The target is a bacterial dTDP-4-dehydrorhamnose 3,5-epimerase.

Target sequence: MSTPRIDGIKGNWIEGVTVTPMRRICDERGKIMHLMKKTDPQFTEFGEVYISSGYPGIVKAWHIHKEMTLNNTCIVGMMKLVLFDGRDGSPTKGNLMECFMGEDNYIQVKIPPGISNGYKAYGDKLAMLVNCASMPHDPNELIYIDPFNNDIPYNWDVKHG

Starting minibinder sequence: GELEFDFSSEEEAQRFIALVLERFLDRDSGVQVTYSASPSAGRYTVTAYDENDEDDEEIRSLL

Here is the predicted structure of the unmutated complex.
Amino acid sequence: MSTPRIDGIKGNWIEGVTVTPMRRICDERGKIMHLMKKTDPQFTEFGEVYISSGYPGIVKAWHIHKEMTLNNTCIVGMMKLVLFDGRDGSPTKGNLMECFMGEDNYIQVKIPPGISNGYKAYGDKLAMLVNCASMPHDPNELIYIDPFNNDIPYNWDVKHG
Amino acid sequence: GELEFDFSSEEEAQRFIALVLERFLDRDSGVQVTYSASPSAGRYTVTAYDENDEDDEEIRSLL
Repeated sequence: MSTPRIDGIKGNWIEGVTVTPMRRICDERGKIMHLMKKTDPQFTEFGEVYISSGYPGIVKAWHIHKEMTLNNTCIVGMMKLVLFDGRDGSPTKGNLMECFMGEDNYIQVKIPPGISNGYKAYGDKLAMLVNCASMPHDPNELIYIDPFNNDIPYNWDVKHG
Repeated sequence: GELEFDFSSEEEAQRFIALVLERFLDRDSGVQVTYSASPSAGRYTVTAYDENDEDDEEIRSLL
């Protein structure tokens, strides 16, 4: 039995990223899964809440929000959320973090503006990522980079033991 | 309110997080922790939010 701690984070920490273990309140009827309160330390501003979903094995990447702060939580299934710091002037430029999250590791990841991010669903069912975003969707601040043809040093393939 | 704790290593920060989670995980306490690192500054920060302020002293006692 492992000691409770923040787990499932691999790689090198990126300046401005925070990780929050999120509460699930369970009883015989089911559970309440907390997402965001305006008083949470990771909260910045309410802009929009949306769900992105992916079938097992599907990659949805790379996204860079120039202005939005994201608070990402995986509420159904499992995913790896991958972050790469390409920001000019960042003390952690070049760092990459893998966050293994979802029903087996219920955490919320705060992603500051300028971070390349994406996810790959894994396991045997659909994964659902909730983004509690600091601003409404605006395509003028969003940059997309092809996940399989880019200069980000990351391979989305599954790693076997 | 928010309580902020700075540690000089990730190991120390994670030990504190584990103690807070173990004490408050199964309670309806309103206590939440978040973790961030600043590798360039050598600082590992745990922020604890205590919704009702009743638990501030208990949280500090885990240091």

All structures and effects described here are a structural model's predictions and have not been verified by experiment.

## Candidate 1

With E22D/Q32Y/T34I, the binder ranked worse than the starting design. In its first helix, E22 had rested against the target's P4. In its second strand, Q32 had packed on the target's T20 and T34 had hydrogen-bonded to it, something isoleucine's side chain cannot do. The model could not place this candidate confidently, so its new contacts were unknown.

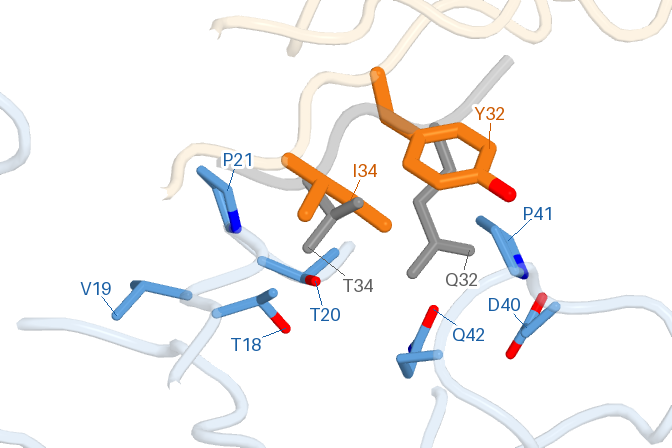
T34I and Q32Y near the target's T20 and P41, with old side chains in gray, new ones in orange and target residues in blue. Only one of the repeated predictions is pictured each time, with dashes for its possible hydrogen bonds; only those that persist from model to model count as bonds in the text.

## Candidate 2

V33P/S36V/A37P/E51D made a poorer predicted binder. Along the second strand, V33 had touched the target's P21, S36 its V17 and T18, and A37 its W13, while the loop residue E51 had formed a salt bridge with the target's K37. No reliable pose emerged. Proline lacks a backbone NH, so adding two may have disturbed the strand.

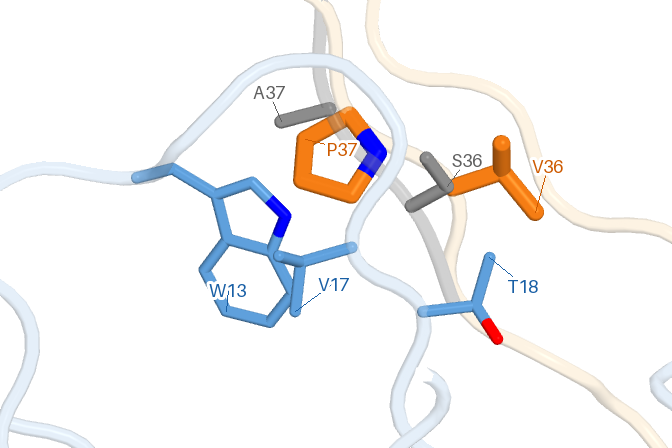
S36V and A37P beside the target's W13, V17 and T18.

## Candidate 3

Computed binding fell sharply with I17E/L21H/Q32R/V33I. From the first helix, I17 had covered the target's I6, and L21 its P4 and P21. Polar side chains probably suited this nonpolar patch badly, but the pose was uncertain, and the strand replacements facing the target's T20 and P21 could also have mattered.

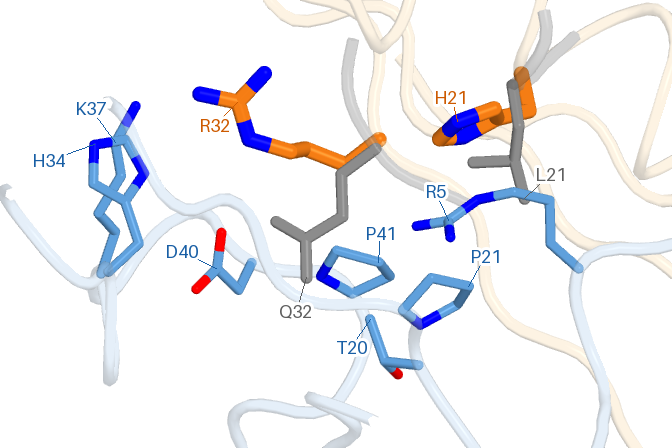
Q32R and L21H with target residues including T20, P21 and D40.

## Candidate 4

The replacements E2S/E22I/A37G ranked worse. E2, in the first strand, had lain against the target's P41, E22 against its P4 and A37 against its W13. Serine and glycine offer less surface for packing, and glycine can loosen a strand. These remained only possibilities, since the model found no convincing arrangement.

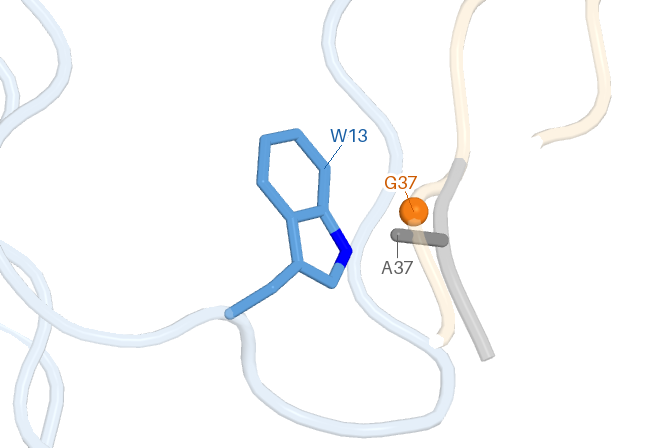
A37G, laid onto the earlier design's pose, beside the target's W13.

## Candidate 5

Q14E alone left the design less likely to bind, by the model. Q14, in the first helix, had packed on the target's R5 and hydrogen-bonded to the backbone of its I6. Glutamate has nearly the same shape but carries a charge and cannot donate a hydrogen bond. The new pose was unreliable, yet the result suggested that the amide mattered more than any attraction to R5.

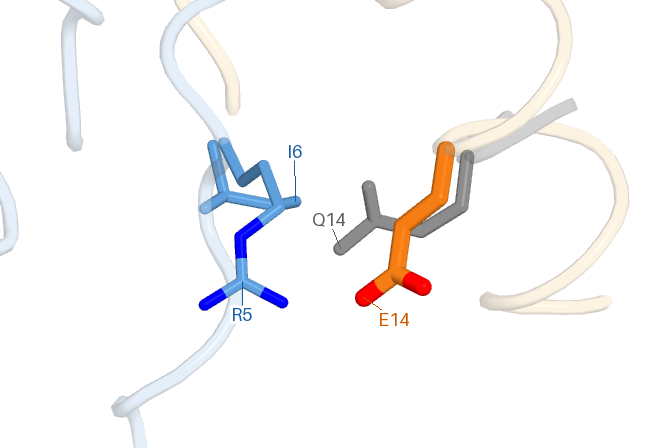
Q14E next to the target's R5 and I6.

## Candidate 6

With E4R/A37P/T47V/L63A, the modelled interface improved, and this candidate became the running best. P37 kept alanine's contact with the target's W13, and V47, in the third strand, kept threonine's contact with its P41. Both put extra nonpolar surface against a ring, a plausible benefit, though neither was tested alone.

Positions 4 and 63 had no lasting target contact before or after. The binder's L25 gained packing on the target's R23, while S36 lost its hydrogen bond to the target's V17 backbone. Proline at 37 was evidently tolerable, so it was unlikely to explain candidate 2 by itself.

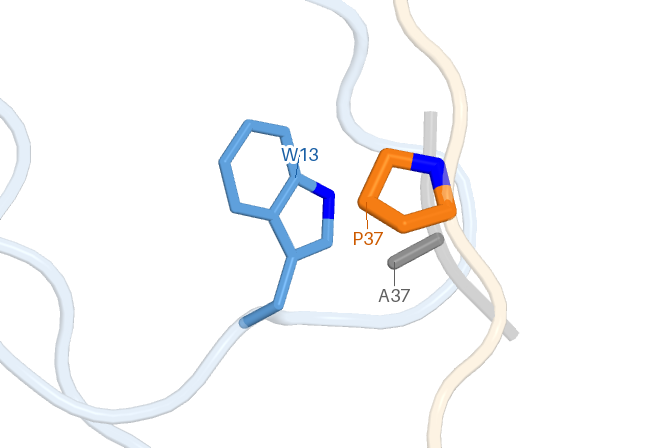
A37P beside the target's W13.

## Candidate 7

E51Q left computed binding about the same, and the running best stood. Neutralizing this loop residue removed its salt bridge with the target's K37, while the binder's T34 picked up packing on the target's P41. Either the two effects balanced or the bridge was worth little, as is common for ion pairs exposed to water.

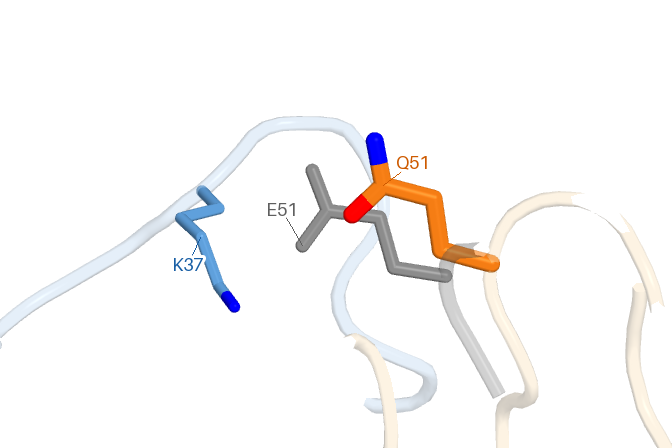
E51Q near the target's K37.

## Candidate 8

E2R/E22L/L25A gave a better predicted binder and a new running best. R2 still packed on the target's P41 and also donated a hydrogen bond to the backbone of its T39. E22 had only grazed the target's P4, whereas L22 settled against it, a good chemical match for a proline ring. In the loop, A25 gave up leucine's packing and backbone hydrogen bond with the target's R23.

Elsewhere, the binder's D28 formed a backbone hydrogen bond to R23, and Q32 engaged the target's D40 and P41. I17 left the target's I6, and the E51 salt bridge disappeared. The gain could not be assigned to one replacement.

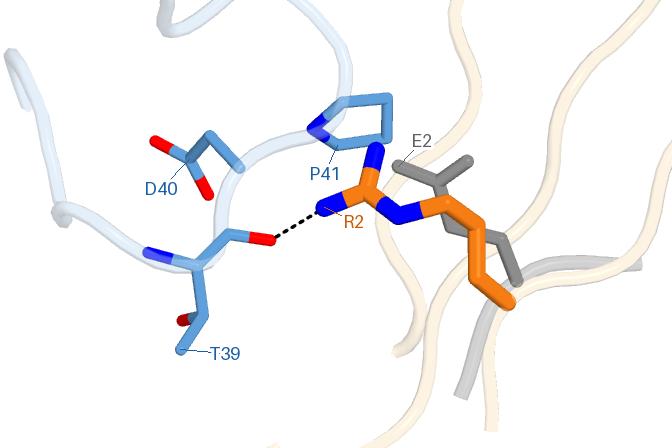
E2R alongside the target's T39, D40 and P41.

## Candidate 9

The modelled interface deteriorated with R2L/L22E/V33P/S40A. L2 stayed on the target's P41 without arginine's hydrogen bond, E22 lost hold of the target's P4, and P33 only brushed the stretch around its P21. The binder's D28 and Q32 also lost their recent contacts.

There were gains too: A40, in a loop, packed on the target's P91, E10 reached its T3 and R5, and Q14 touched its P4. These apparently did not make up for the losses.

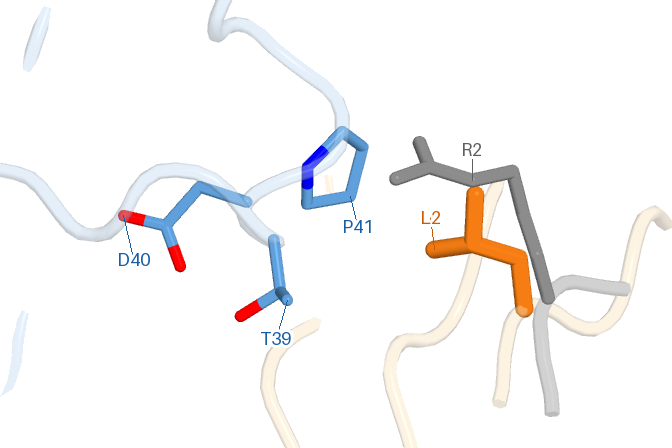
R2L alongside the target's T39, D40 and P41.

## Candidate 10

A18D ranked worse than the running best. In the first helix, A18 had packed on the target's P4, but aspartate merely skimmed its S2 and T3. The binder's L22 also came off P4 and Q32 off the target's P41, although the E51 salt bridge returned. A charged group that favors water and is a poor helix former probably unsettled this close nonpolar fit.

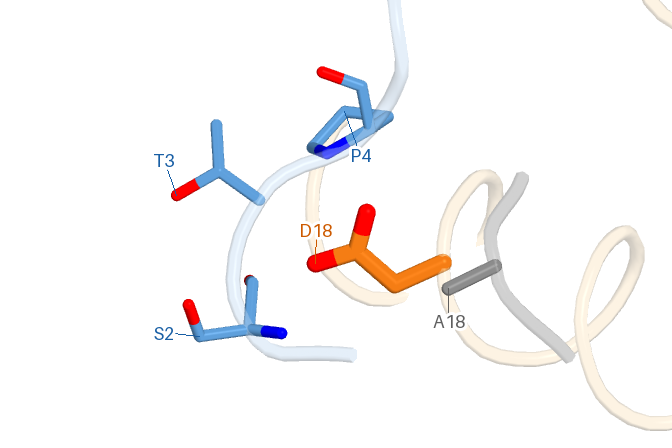
A18D near the target's S2, T3 and P4.

## Candidate 11

D28E/G30E/Y35Q/R43E was far less likely to bind, by the model, and had no dependable pose. Y35, in the second strand, had packed on the target's I6 and W13 while pairing backbone to backbone with its V19. Glutamine could keep such pairing but could not supply the aromatic surface.

That loss was a likely cause, though the other replacements also added negative charge. D28 had bonded through its backbone to the target's R23, and G30 and R43 had lain just within reach of the target's R23 and E15, respectively.

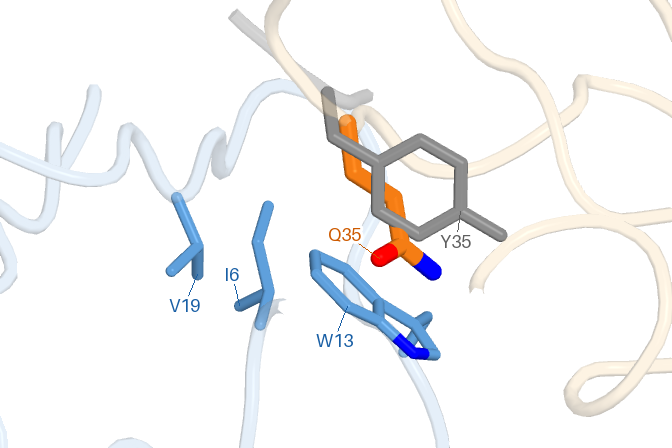
Y35Q with the target's I6, W13 and V19.

## Candidate 12

Computed binding went down with R2L/A18D/S40A. L2 lost the target's T39 and P41, D18 no longer held its P4, and A40, like serine, hardly touched its P91. The binder's I17 and E51 regained contacts, but L22, D28 and Q32 lost some. L22 leaving P4 echoed candidate 10, making A18D a reasonable suspect.

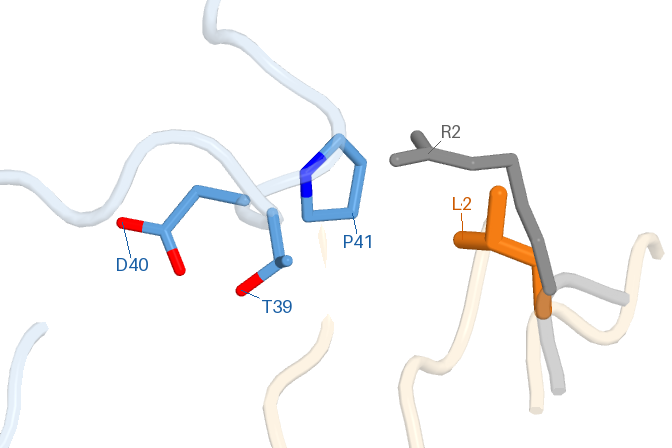
R2L with the target's T39, D40 and P41.

## Candidate 13

The single replacement D50A ranked better and became the running best. Neither residue at this third-strand position made steady contact with the target. The binder's R2 added hydrogen bonds to the backbone of the target's D40 and P41, while D28 and Q32 lost theirs to the target's R23 and D40. The effect seemed indirect, perhaps from removing negative charge, and the contacts did not clearly explain it.

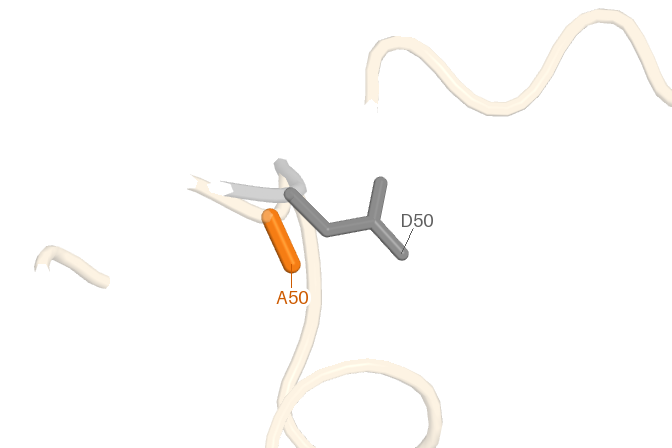
D50A, with no target residue close enough to be drawn.

## Candidate 14

V33I/T34F/Y35R produced a much poorer predicted binder. In the second strand, V33 had packed on the target's P21, and T34 had packed on its T18 and P41 while hydrogen-bonding to its T20 and Q42. Phenylalanine removed that hydroxyl and added bulk, and arginine brought a charge to where Y35 had met the target's I6 and W13. Either could have been costly, but the pose was too uncertain to tell.

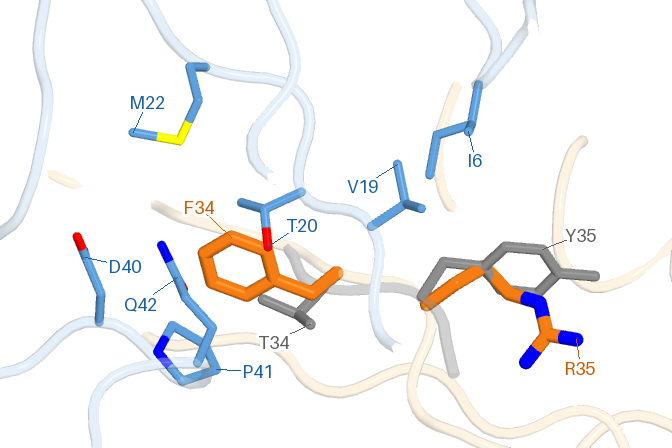
T34F and Y35R, laid onto the earlier design's pose, near the target's I6, V19, T20 and Q42.

## Candidate 15

With Q14M/Q32D/V33L, the modelled interface deteriorated severely, and no trustworthy pose remained. Methionine could not reproduce the hydrogen bond from Q14 to the target's I6 backbone. Aspartate shortened the side chain that had packed on the target's T20 and P41 and put negative charge near its D40. Leucine, which favors strands less than valine does, may also have fitted the target's P21 differently.

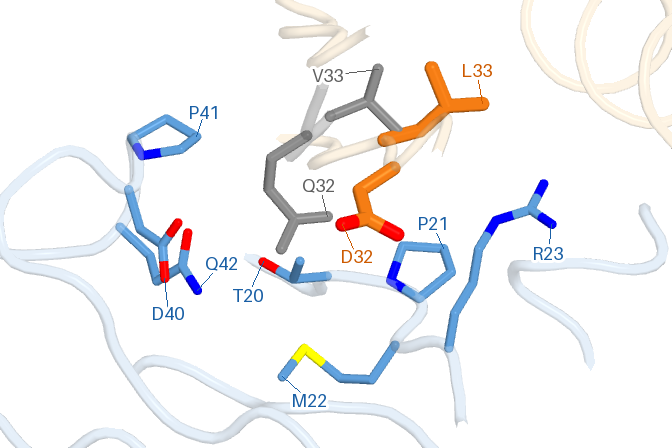
Q32D and V33L near the target's T20, P21, D40 and P41.

## Candidate 16

R2L/A41R/D56A raised computed binding and took over as the running best. The loop residue A41 had made no steady contact, but the long, positive arginine formed a salt bridge with the target's E15. L2 kept the packing on the target's P41 without arginine's hydrogen bonds, and position 56, in the second helix, stayed clear of the target.

The new bridge was an appealing explanation, though it was not isolated. R2L had also appeared in candidates 9 and 12, a reminder that a poor combination need not count against each member.

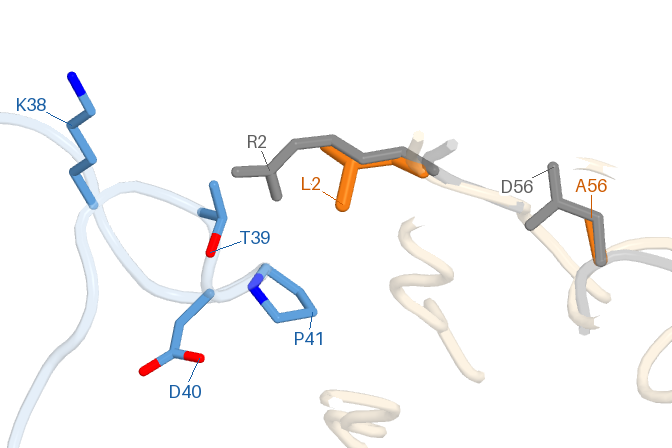
R2L and D56A with the target's K38, T39, D40 and P41.

## Candidate 17

On its own, Q14A ranked worse. Alanine touched the target's P4 but gave up glutamine's packing on its R5 and I6 and the hydrogen bond to the I6 backbone. The binder's L22 and V33 also slipped off the target's P4 and P21. Together with Q14E, this suggested that glutamine's reach and amide helped position the helix.

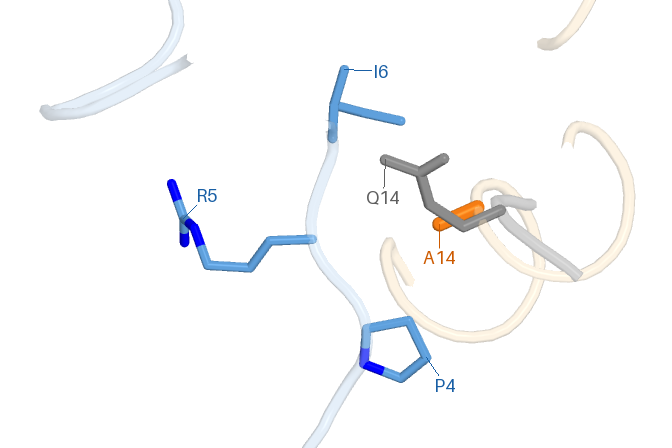
Q14A near the target's P4, R5 and I6.

## Candidate 18

Q14A/S40I/R41E ranked far worse than the running best. A14 scarcely reached the target's P4, R5 and I6, and the same L22 and V33 contacts vanished. E41 lost the salt bridge and would be expected to repel the target's E15. I40 packed on the target's P91 and T92, and the binder's E10 paired with the target's R5, without rescuing the design. The drop exceeded that of Q14A alone, plausibly because of the charge reversal.

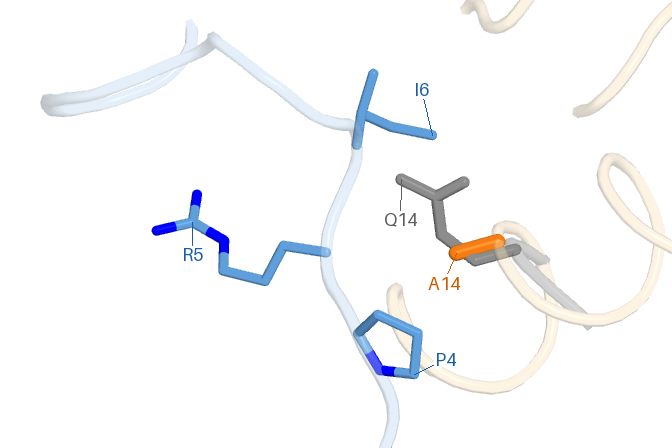
Q14A with the target's P4, R5 and I6.

## What the predictions favor

Candidate 16 was the overall best, ranking far above the start with a confidently predicted interface. It carried E2L/E4R/E22L/L25A/A37P/A41R/T47V/D50A/D56A/L63A.

Final sequence: GLLRFDFSSEEEAQRFIALVLLRFADRDSGVQVTYSPSPSRGRYTVVAYAENDEDAEEIRSLA

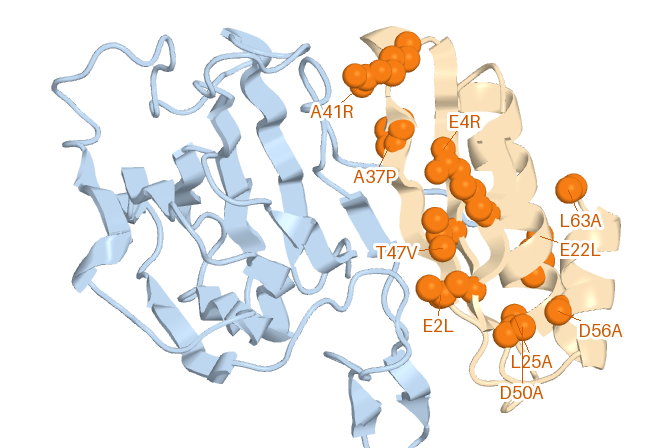
The whole final complex, with the target in pale blue, the binder in pale orange and side chains that differ from the start as orange spheres.

The predictions favored a binder strand paired with the target's V19. Along it, that meant aromatic Y35 against the target's I6 and W13, small hydroxyl-bearing T34 at its T20 and Q42, and Q32 and V33 around its T20 and P21. Binder P37 and P39 covered the target's W13, while S38 and positive R41 met its E15. In the first helix, the model preferred glutamine at 14, alanine at 18 and leucines at 21 and 22, facing the target's P4 to I6 stretch. The binder's L2, V47 and Y49 supplied nonpolar cover for the target's P41.

The clearest things to avoid were replacing the binder's Q14 with glutamate or alanine and putting aspartate at 18. Evidence from combinations also argued against losing Y35 or T34, proline at 33, polar residues at 17 and 21, and an acid facing the target's E15. The salt bridge to the target's K37 appeared dispensable.